Student: The target is a four helix bundle protein from Sphingobacteriaceae: MSRLKADENPIVLKTFSFAVNAAKYCQVLQKSKDFPLANQLFKSSTSIGANVREAQNAESKADFIHKFKIAIKEVDETEYWLALCKELHNHSELPALNEQLIEIQKIINKIISTSKKA

The starting nanobody is: EVQLQASGGGFVQPGGSLRLSCAASGAISGIKMAGWFRQAPGKEREFVSAINRRDSSRHYYADSVKGRFTISRDNSKNTVYLQMNSLRAEDTATYYCAWHKGGASPSGKIYWGQGTQVTVSS

A model of the two together, with the target as the first chain:
Amino acid sequence: MSRLKADENPIVLKTFSFAVNAAKYCQVLQKSKDFPLANQLFKSSTSIGANVREAQNAESKADFIHKFKIAIKEVDETEYWLALCKELHNHSELPALNEQLIEIQKIINKIISTSKKA
Amino acid sequence: EVQLQASGGGFVQPGGSLRLSCAASGAISGIKMAGWFRQAPGKEREFVSAINRRDSSRHYYADSVKGRFTISRDNSKNTVYLQMNSLRAEDTATYYCAWHKGGASPSGKIYWGQGTQVTVSS
Repeated sequence: MSRLKADENPIVLKTFSFAVNAAKYCQVLQKSKDFPLANQLFKSSTSIGANVREAQNAESKADFIHKFKIAIKEVDETEYWLALCKELHNHSELPALNEQLIEIQKIINKIISTSKKA
Repeated sequence: EVQLQASGGGFVQPGGSLRLSCAASGAISGIKMAGWFRQAPGKEREFVSAINRRDSSRHYYADSVKGRFTISRDNSKNTVYLQMNSLRAEDTATYYCAWHKGGASPSGKIYWGQGTQVTVSS
């Protein structure tokens, strides 16, 4: 399994960028006094990148795939929190966050499927 | 389309228990998360609980219900449950189930049930 340095790996960079933007949006939720959604969104959105970074140091192909499968579960949860934010608040930040998340989802799914073929 | 049928509401005294159910039917492939919201008259709809359909160990609660409410699921029946114990007057609300179907479009789609009334009063 080929590993790139974190600052050169597209999925590591994209998940970090998403975590920063989601964290900024969580501040908007706090100003709207929706502390439960802010808390849940912050945790799930930052966990995606955390698991992707752990995968860069995986000890085996199975461990690598496992870390990305955890990351995709965090993507599922983050998608849910963002969908709820749209239904309850419909803030202008949401379309860009959702676009980033969908791109990340597609990349992680491809990484998992490609890794299983090897 | 996804159709949701919520049930199990009712009248109960403080300290009592109720169990809500929400069954989903229709085009349910791609559903990733399911949960419960509530809305009291004159207030905004608020999050209560959610569960990941791929991994039931991933479940979430609003702070106001932690320790009293338990979410669970039965994927073979496409149903989620909310066990509500130690009910208080402030839990009085219409409870809505919400199921999330992910997709290629931004945010996916949330399907809402019709709601079931929970009234906690002596």

Tutor: Every structure and outcome here comes from computation, and none has been measured in an experiment.

Student: The first step is R58→S/G103→D, in the binder's CDR2 and CDR3 loops, numbering sequentially along the chain. True or false: it strengthens predicted binding.

Tutor: False; binding is predicted to get weaker. Binder R58 lies against target K73 and E77 and forms salt bridges with E74 and E77, while binder G103 only grazes target E79, I102 and Q105. Serine cannot make those bridges, and aspartate brings a negative charge near E79. The variant has no reliable modelled placement, and neither replacement can be blamed alone. The starting design remains the reference, the best design so far, on which each step builds.

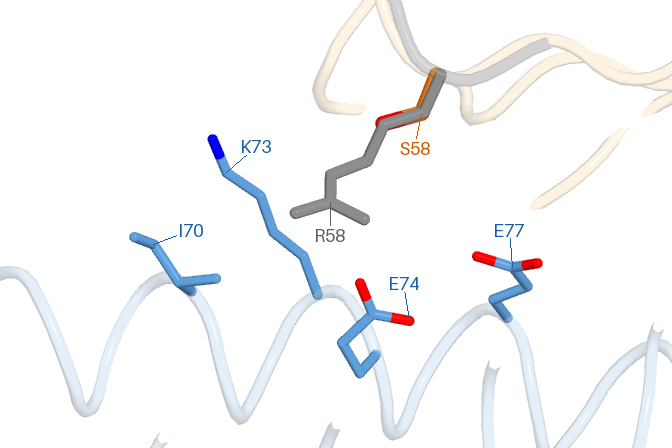
R58→S beside target K73, E74 and E77, with the old side chain gray, the new one orange and target residues blue. These views use one predicted model apiece and draw its polar contacts as dashes; the description keeps to bonds found in a majority of the models.

Student: Might the I110→Y variant, in CDR3, be expected to bind more poorly?

Tutor: Yes, poorer binding is expected. Binder I110 nestles against target Y80, A83, L84 and E87, a largely nonpolar patch suited to a branched hydrocarbon. Tyrosine may be too bulky there, although the variant's contacts are too uncertain to confirm that. I110 stays.

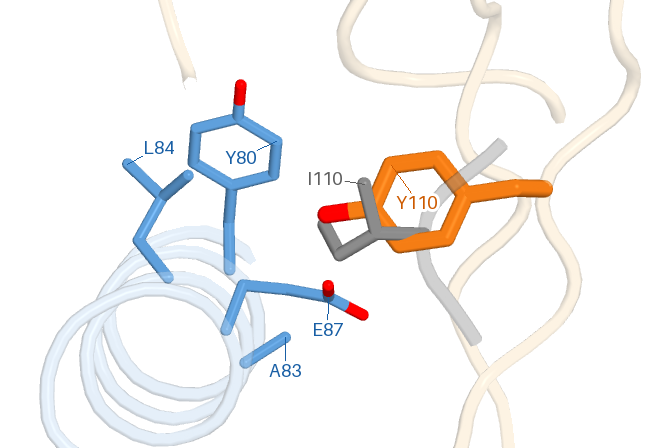
I110→Y with target Y80, A83, L84 and E87.

Student: Does S105→G, also in CDR3, compromise predicted binding relative to the reference?

Tutor: No, the prediction roughly matches it. Serine and glycine both just brush target I102, so the serine hydroxyl seems to contribute little. The reference keeps S105.

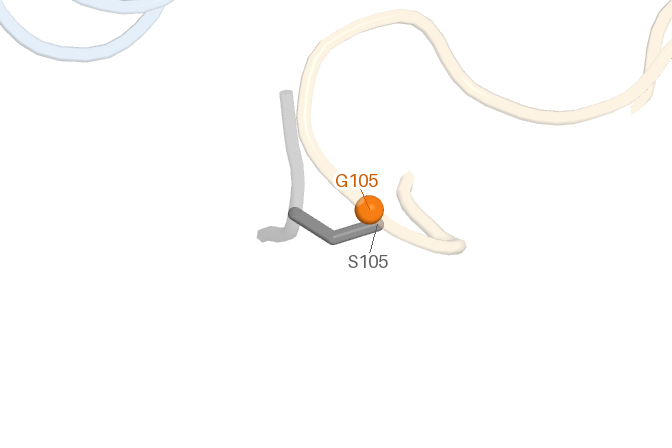
S105→G, with no target residue near enough to be drawn.

Student: Is the computed effect of R58→H/H100→L on affinity positive, negative, or null?

Tutor: Negative in the prediction, so both are dropped. Histidine is shorter than arginine and mostly neutral, so it is unlikely to keep the bridges to target E74 and E77. In CDR3, binder H100 rests against target E79 and Y80, and leucine exchanges its flat ring for a branched chain. No dependable complex emerges, and the two effects cannot be separated.

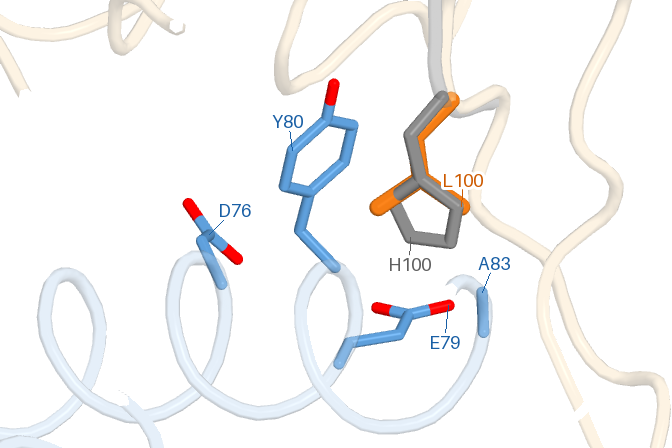
H100→L with target D76, E79, Y80 and A83.

Student: Would G35→L, in CDR1, be predicted to disrupt binding?

Tutor: Yes, modelled binding suffers. Binder G35 sits just within reach of target Y80. Glycine has no side chain and may be leaving room for that ring, which leucine would crowd. That is an inference, since the variant cannot be placed with confidence. G35 is retained.

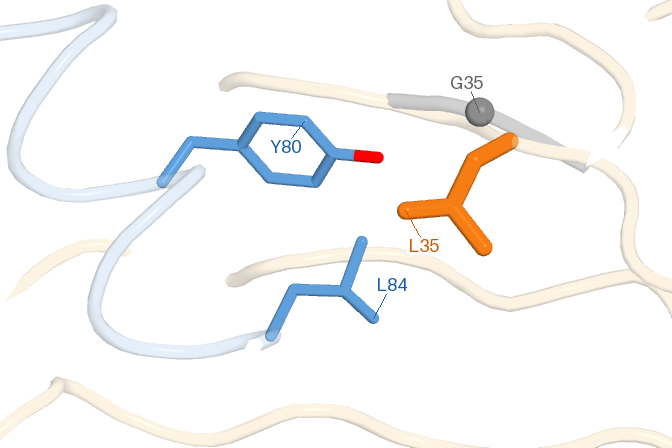
G35→L with target Y80 and L84.

Student: True or false: G102→R/G108→R, both in CDR3, strengthens predicted binding.

Tutor: True, predicted binding improves, and this becomes the reference. Both glycines hardly reach target E79, whereas both arginines form salt bridges with it, and R108 also lies along target E79 and I102. Long, positive side chains plausibly suit this acidic spot, though the step cannot divide the credit.

Elsewhere, the backbones of binder G35 and A98 gain hydrogen bonds to target Y80, and binder F47 meets target P36. Two salt bridges disappear, from binder K32 to target E79 and from binder R54 to target D76.

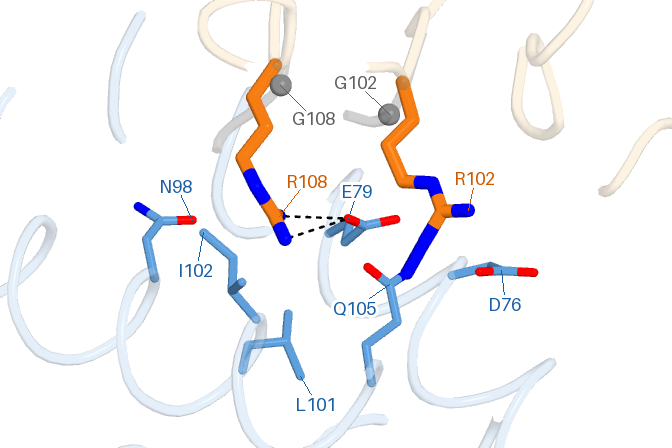
G102→R/G108→R with target D76, E79, I102 and their neighbours.

Student: Might the A104→L variant, in the same loop, be expected to bind more poorly?

Tutor: Yes, it is expected to bind less well, so A104 stays. This alanine has no consistent contact with the target, and the leucine variant has no trustworthy placement. The contacts do not explain the loss.

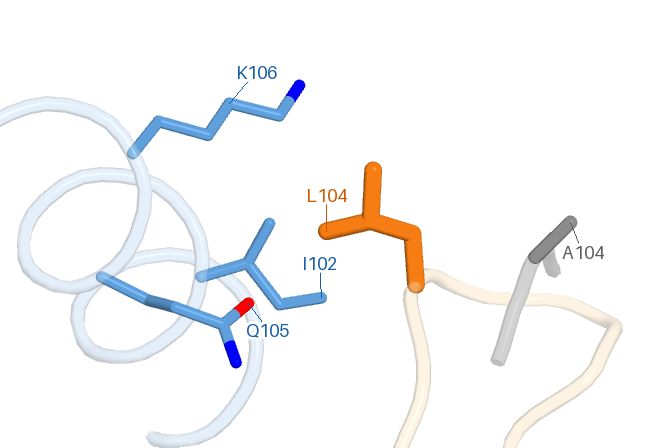
A104→L with target I102, Q105 and K106.

Student: Does A50→N, in CDR2, compromise modelled binding?

Tutor: Yes, the predicted loss is large. The methyl group of binder A50 sits against target W81. Asparagine is bigger and needs hydrogen bond partners, so it probably fits poorly against that aromatic surface, though no clear structure is available to show how. The reference is unchanged.

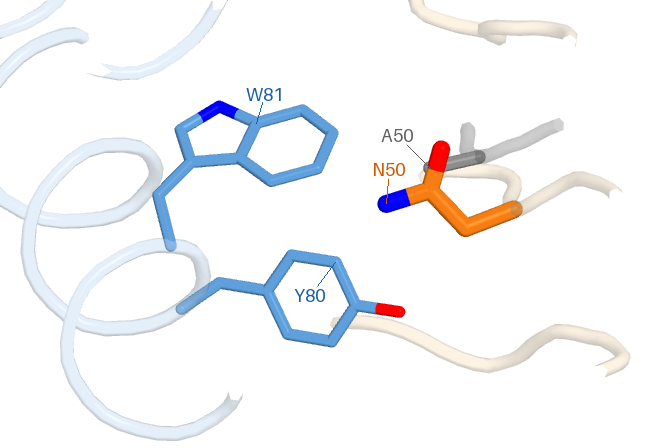
A50→N with target Y80 and W81.

Student: Is the expected effect of A50→D/R108→Y on affinity positive, negative, or null?

Tutor: Strongly negative, as computed, and neither is kept. Aspartate puts a charge where binder A50 meets target W81. Tyrosine removes the charge that lets binder R108 pair with target E79. The variant has no convincing docked position, and either change could contribute, although the asparagine result makes position 50 a suspect.

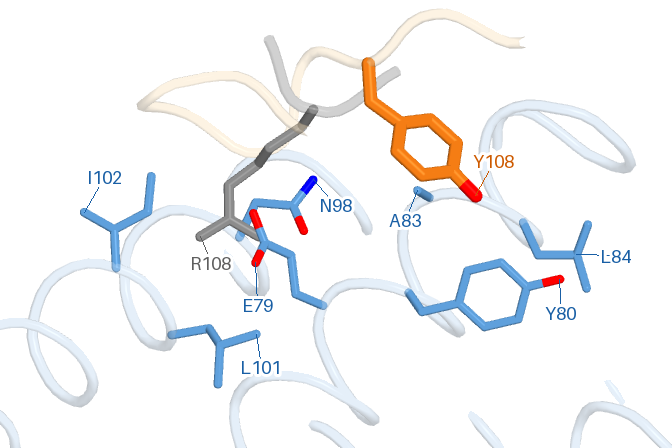
R108→Y among target residues including E79, A83 and I102.

Student: Would H100→A be expected to disrupt binding?

Tutor: Yes, predicted binding is badly disrupted. Alanine removes the ring that binder H100 sets against target E79 and Y80, and the complex becomes uncertain. This replacement comes alone, so it suggests that filling that space matters. The reference keeps H100.

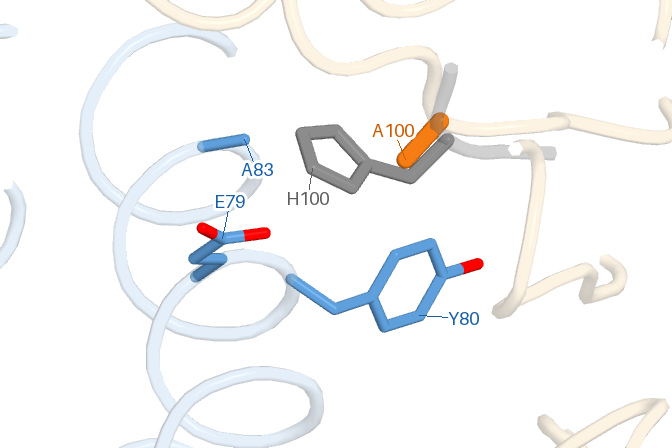
H100→A with target E79, Y80 and A83.

Student: True or false: R108→A strengthens modelled binding.

Tutor: False; predicted binding is essentially unchanged. Alanine still touches target E79 but gives up the salt bridge and the contact with target I102. Those appear dispensable, perhaps because binder R102 can also pair with E79. It further points to aspartate as the trouble in A50→D/R108→Y, without clearing the bulky tyrosine. R108 stays.

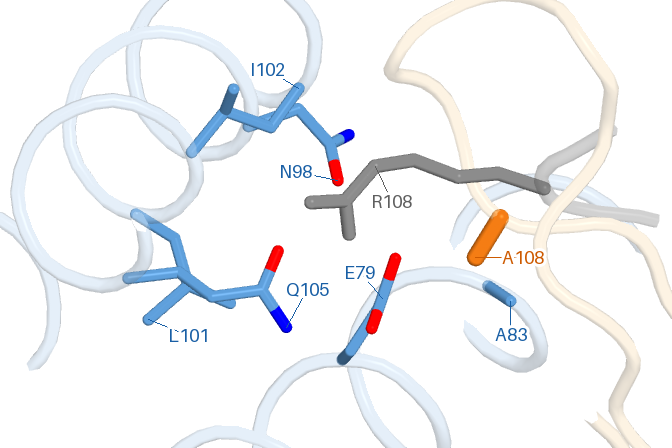
R108→A with target E79, N98, I102 and nearby residues.

Student: Might the A50→L variant be expected to bind more poorly?

Tutor: Yes, far poorer binding is expected, and it is set aside. Leucine is nonpolar like the alanine that touches target W81, yet it yields no reliable complex. Size, and not just polarity, therefore seems to limit this position.

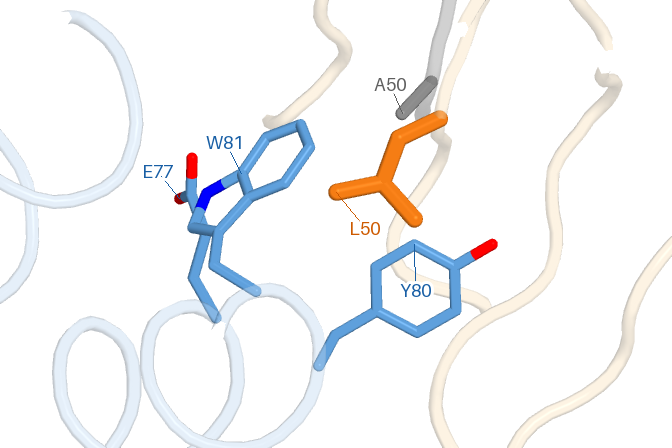
A50→L with target E77, Y80 and W81.

Student: Does R58→E compromise predicted binding relative to the reference?

Tutor: No, it is a predicted improvement and becomes the new reference. Binder R58 had leaned on target K73 and E77 and bridged to E74 and E77. Glutamate loses all that and sits near the like charge of E77, normally a liability.

Meanwhile binder H100 gains contact with target A83, and binder W112 settles against target E87. Binder K32 and M33 lose their packing against target D76 and E77 respectively, and binder G35 loses its hydrogen bond to Y80. The nanobody may be seating itself differently, but the contacts do not clearly account for the gain.

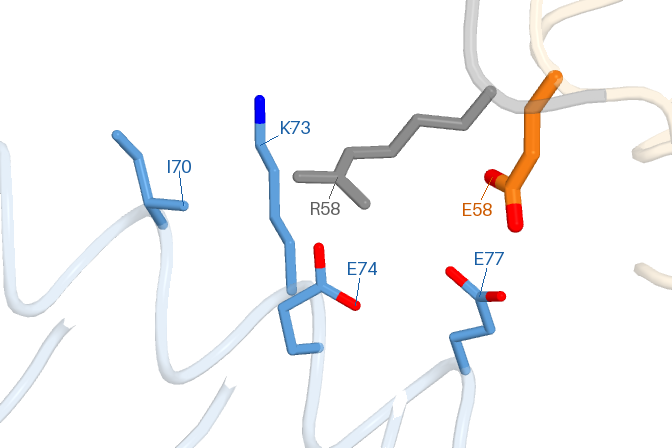
R58→E with target I70, K73, E74 and E77.

Student: Is the modelled effect of R102→E on affinity positive, negative, or null?

Tutor: About null in the prediction. In the current reference, binder R102 forms a salt bridge with target D76. Glutamate finds no lasting partner, and binder Y60 loses contact with target Q40. Since even a charge reversal is tolerated, this bridge seems inessential here. The reference keeps R102.

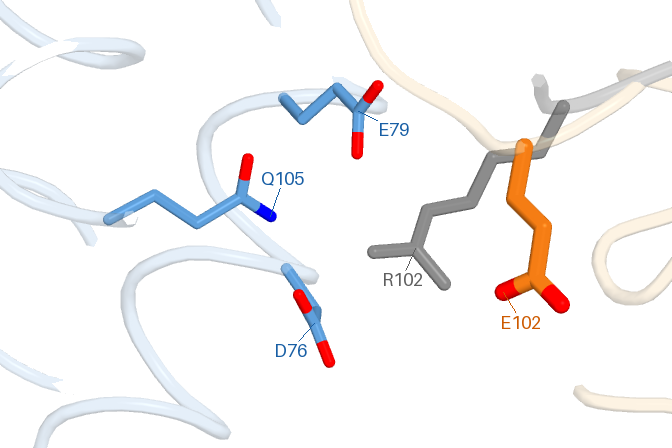
R102→E with target D76, E79 and Q105.

Student: Would M33→W/R108→L be predicted to disrupt binding?

Tutor: Yes, computed binding falls sharply, so neither is carried forward. Binder M33, in CDR1, lies against target Y80, while binder R108 has no stable contact in this reference. A large, rigid tryptophan may not fit where flexible methionine does. The tolerance of R108→A supports that reading, but the replacements are not isolated and the variant's placement is uncertain.

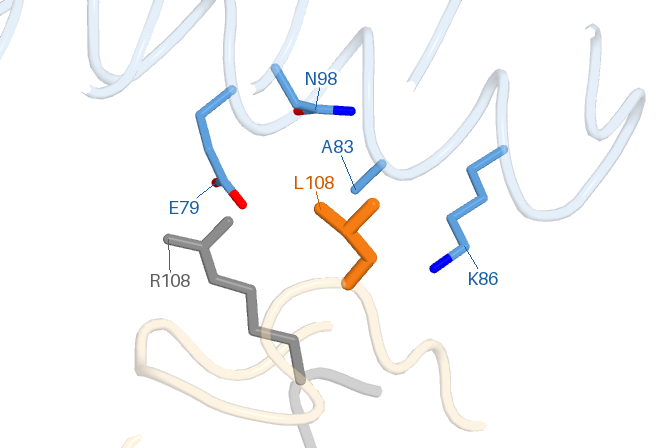
R108→L, with the variant laid onto the earlier design's pose, near target E79, A83, K86 and N98.

Student: True or false: I110→N strengthens predicted binding.

Tutor: False; it is predicted to weaken. Binder I110 now contacts target L84 and E87, and asparagine keeps only E87. Losing the hydrophobic contact with L84 is the likely cost, and a new hydrogen bond from binder H100 to target E79 does not make up for it. Isoleucine stays.

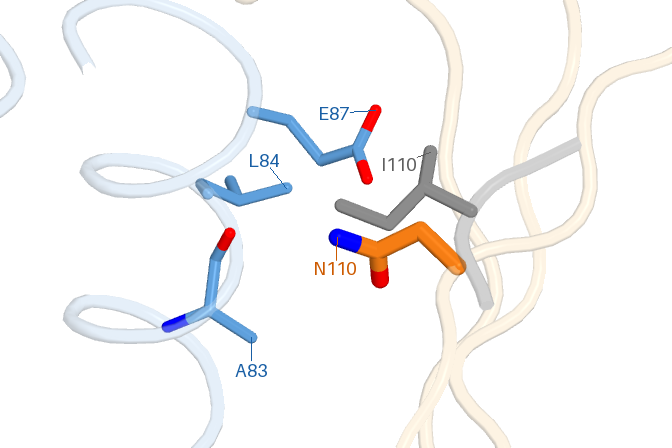
I110→N with target A83, L84 and E87.

Student: Might A50→L be expected to bind more poorly now that the reference carries E58?

Tutor: Yes, much poorer binding is again expected. Binder A50 now rests on target Y80 instead of W81, but leucine still gives no credible complex. The shift apparently opens no extra room, and A50 remains.

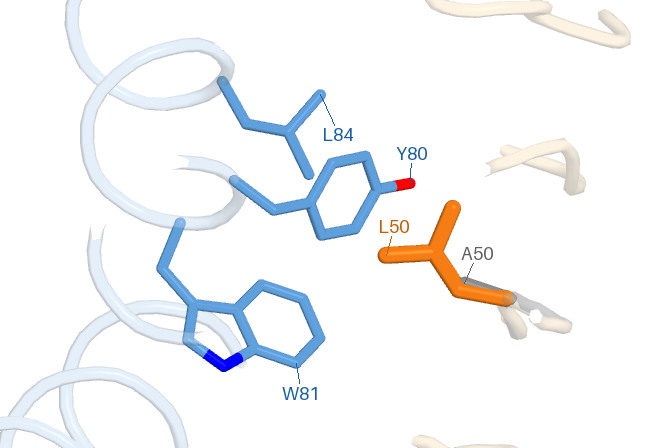
A50→L, with the variant overlaid on the earlier design's pose, near target Y80, W81 and L84.

Student: Does H100→Y compromise computed binding relative to the reference?

Tutor: No, it improves predicted binding and is carried forward. Tyrosine touches the same target residues as histidine, Y80 and A83. Its larger aromatic ring may cover that surface more fully, which would fit the heavy predicted loss with alanine, though no new partner appears to confirm it.

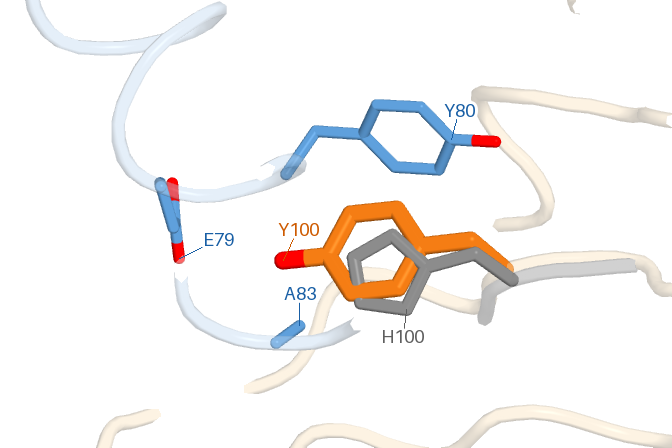
H100→Y with target E79, Y80 and A83.

Student: Which design comes out best overall?

Tutor: The one carrying R58→E/H100→Y/G102→R/G108→R: EVQLQASGGGFVQPGGSLRLSCAASGAISGIKMAGWFRQAPGKEREFVSAINRRDSSEHYYADSVKGRFTISRDNSKNTVYLQMNSLRAEDTATYYCAWYKRGASPSRKIYWGQGTQVTVSS

It is predicted to bind far better than the starting nanobody, with moderate confidence in the modelled interface.

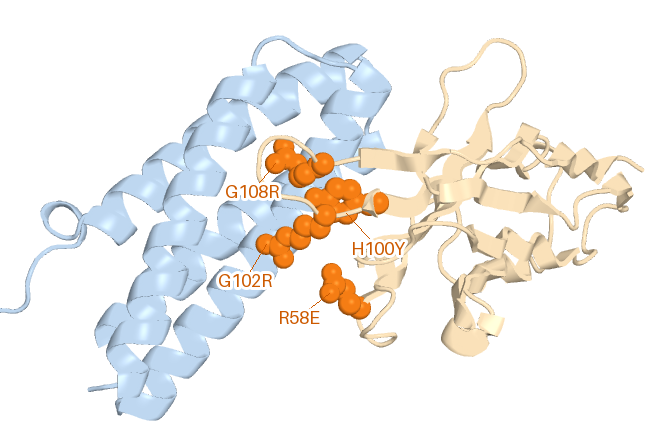
The whole final complex, with the target pale blue, the binder pale orange and side chains that differ from the start as orange spheres.

Student: What does this target want from a binder?

Tutor: The predictions favor a close fit over the helical surface around target Y80, W81, A83 and L84. On the binder, that means a ring at 100, preferably tyrosine, and a branched hydrophobic side chain at 110, where isoleucine beats tyrosine and asparagine. They also favor keeping G35 and A50 small and, less certainly, keeping M33.

The binder's framework shares the interface, though no step tests it: F37 meets target L84 and L88, F47 meets P36 and W81, and Y60 and W112 hydrogen bond to E77 and E87 respectively.

Near target D76 and E79, arginines at binder 102 and 108 are favored when introduced together, yet each tolerates a replacement on its own. Glutamate is preferred to arginine at 58 despite its acidic neighbour, so charge matching alone is a poor guide. Above all, the predictions argue against enlarging position 50, stripping the ring from 100, or crowding the aromatic centre of the site.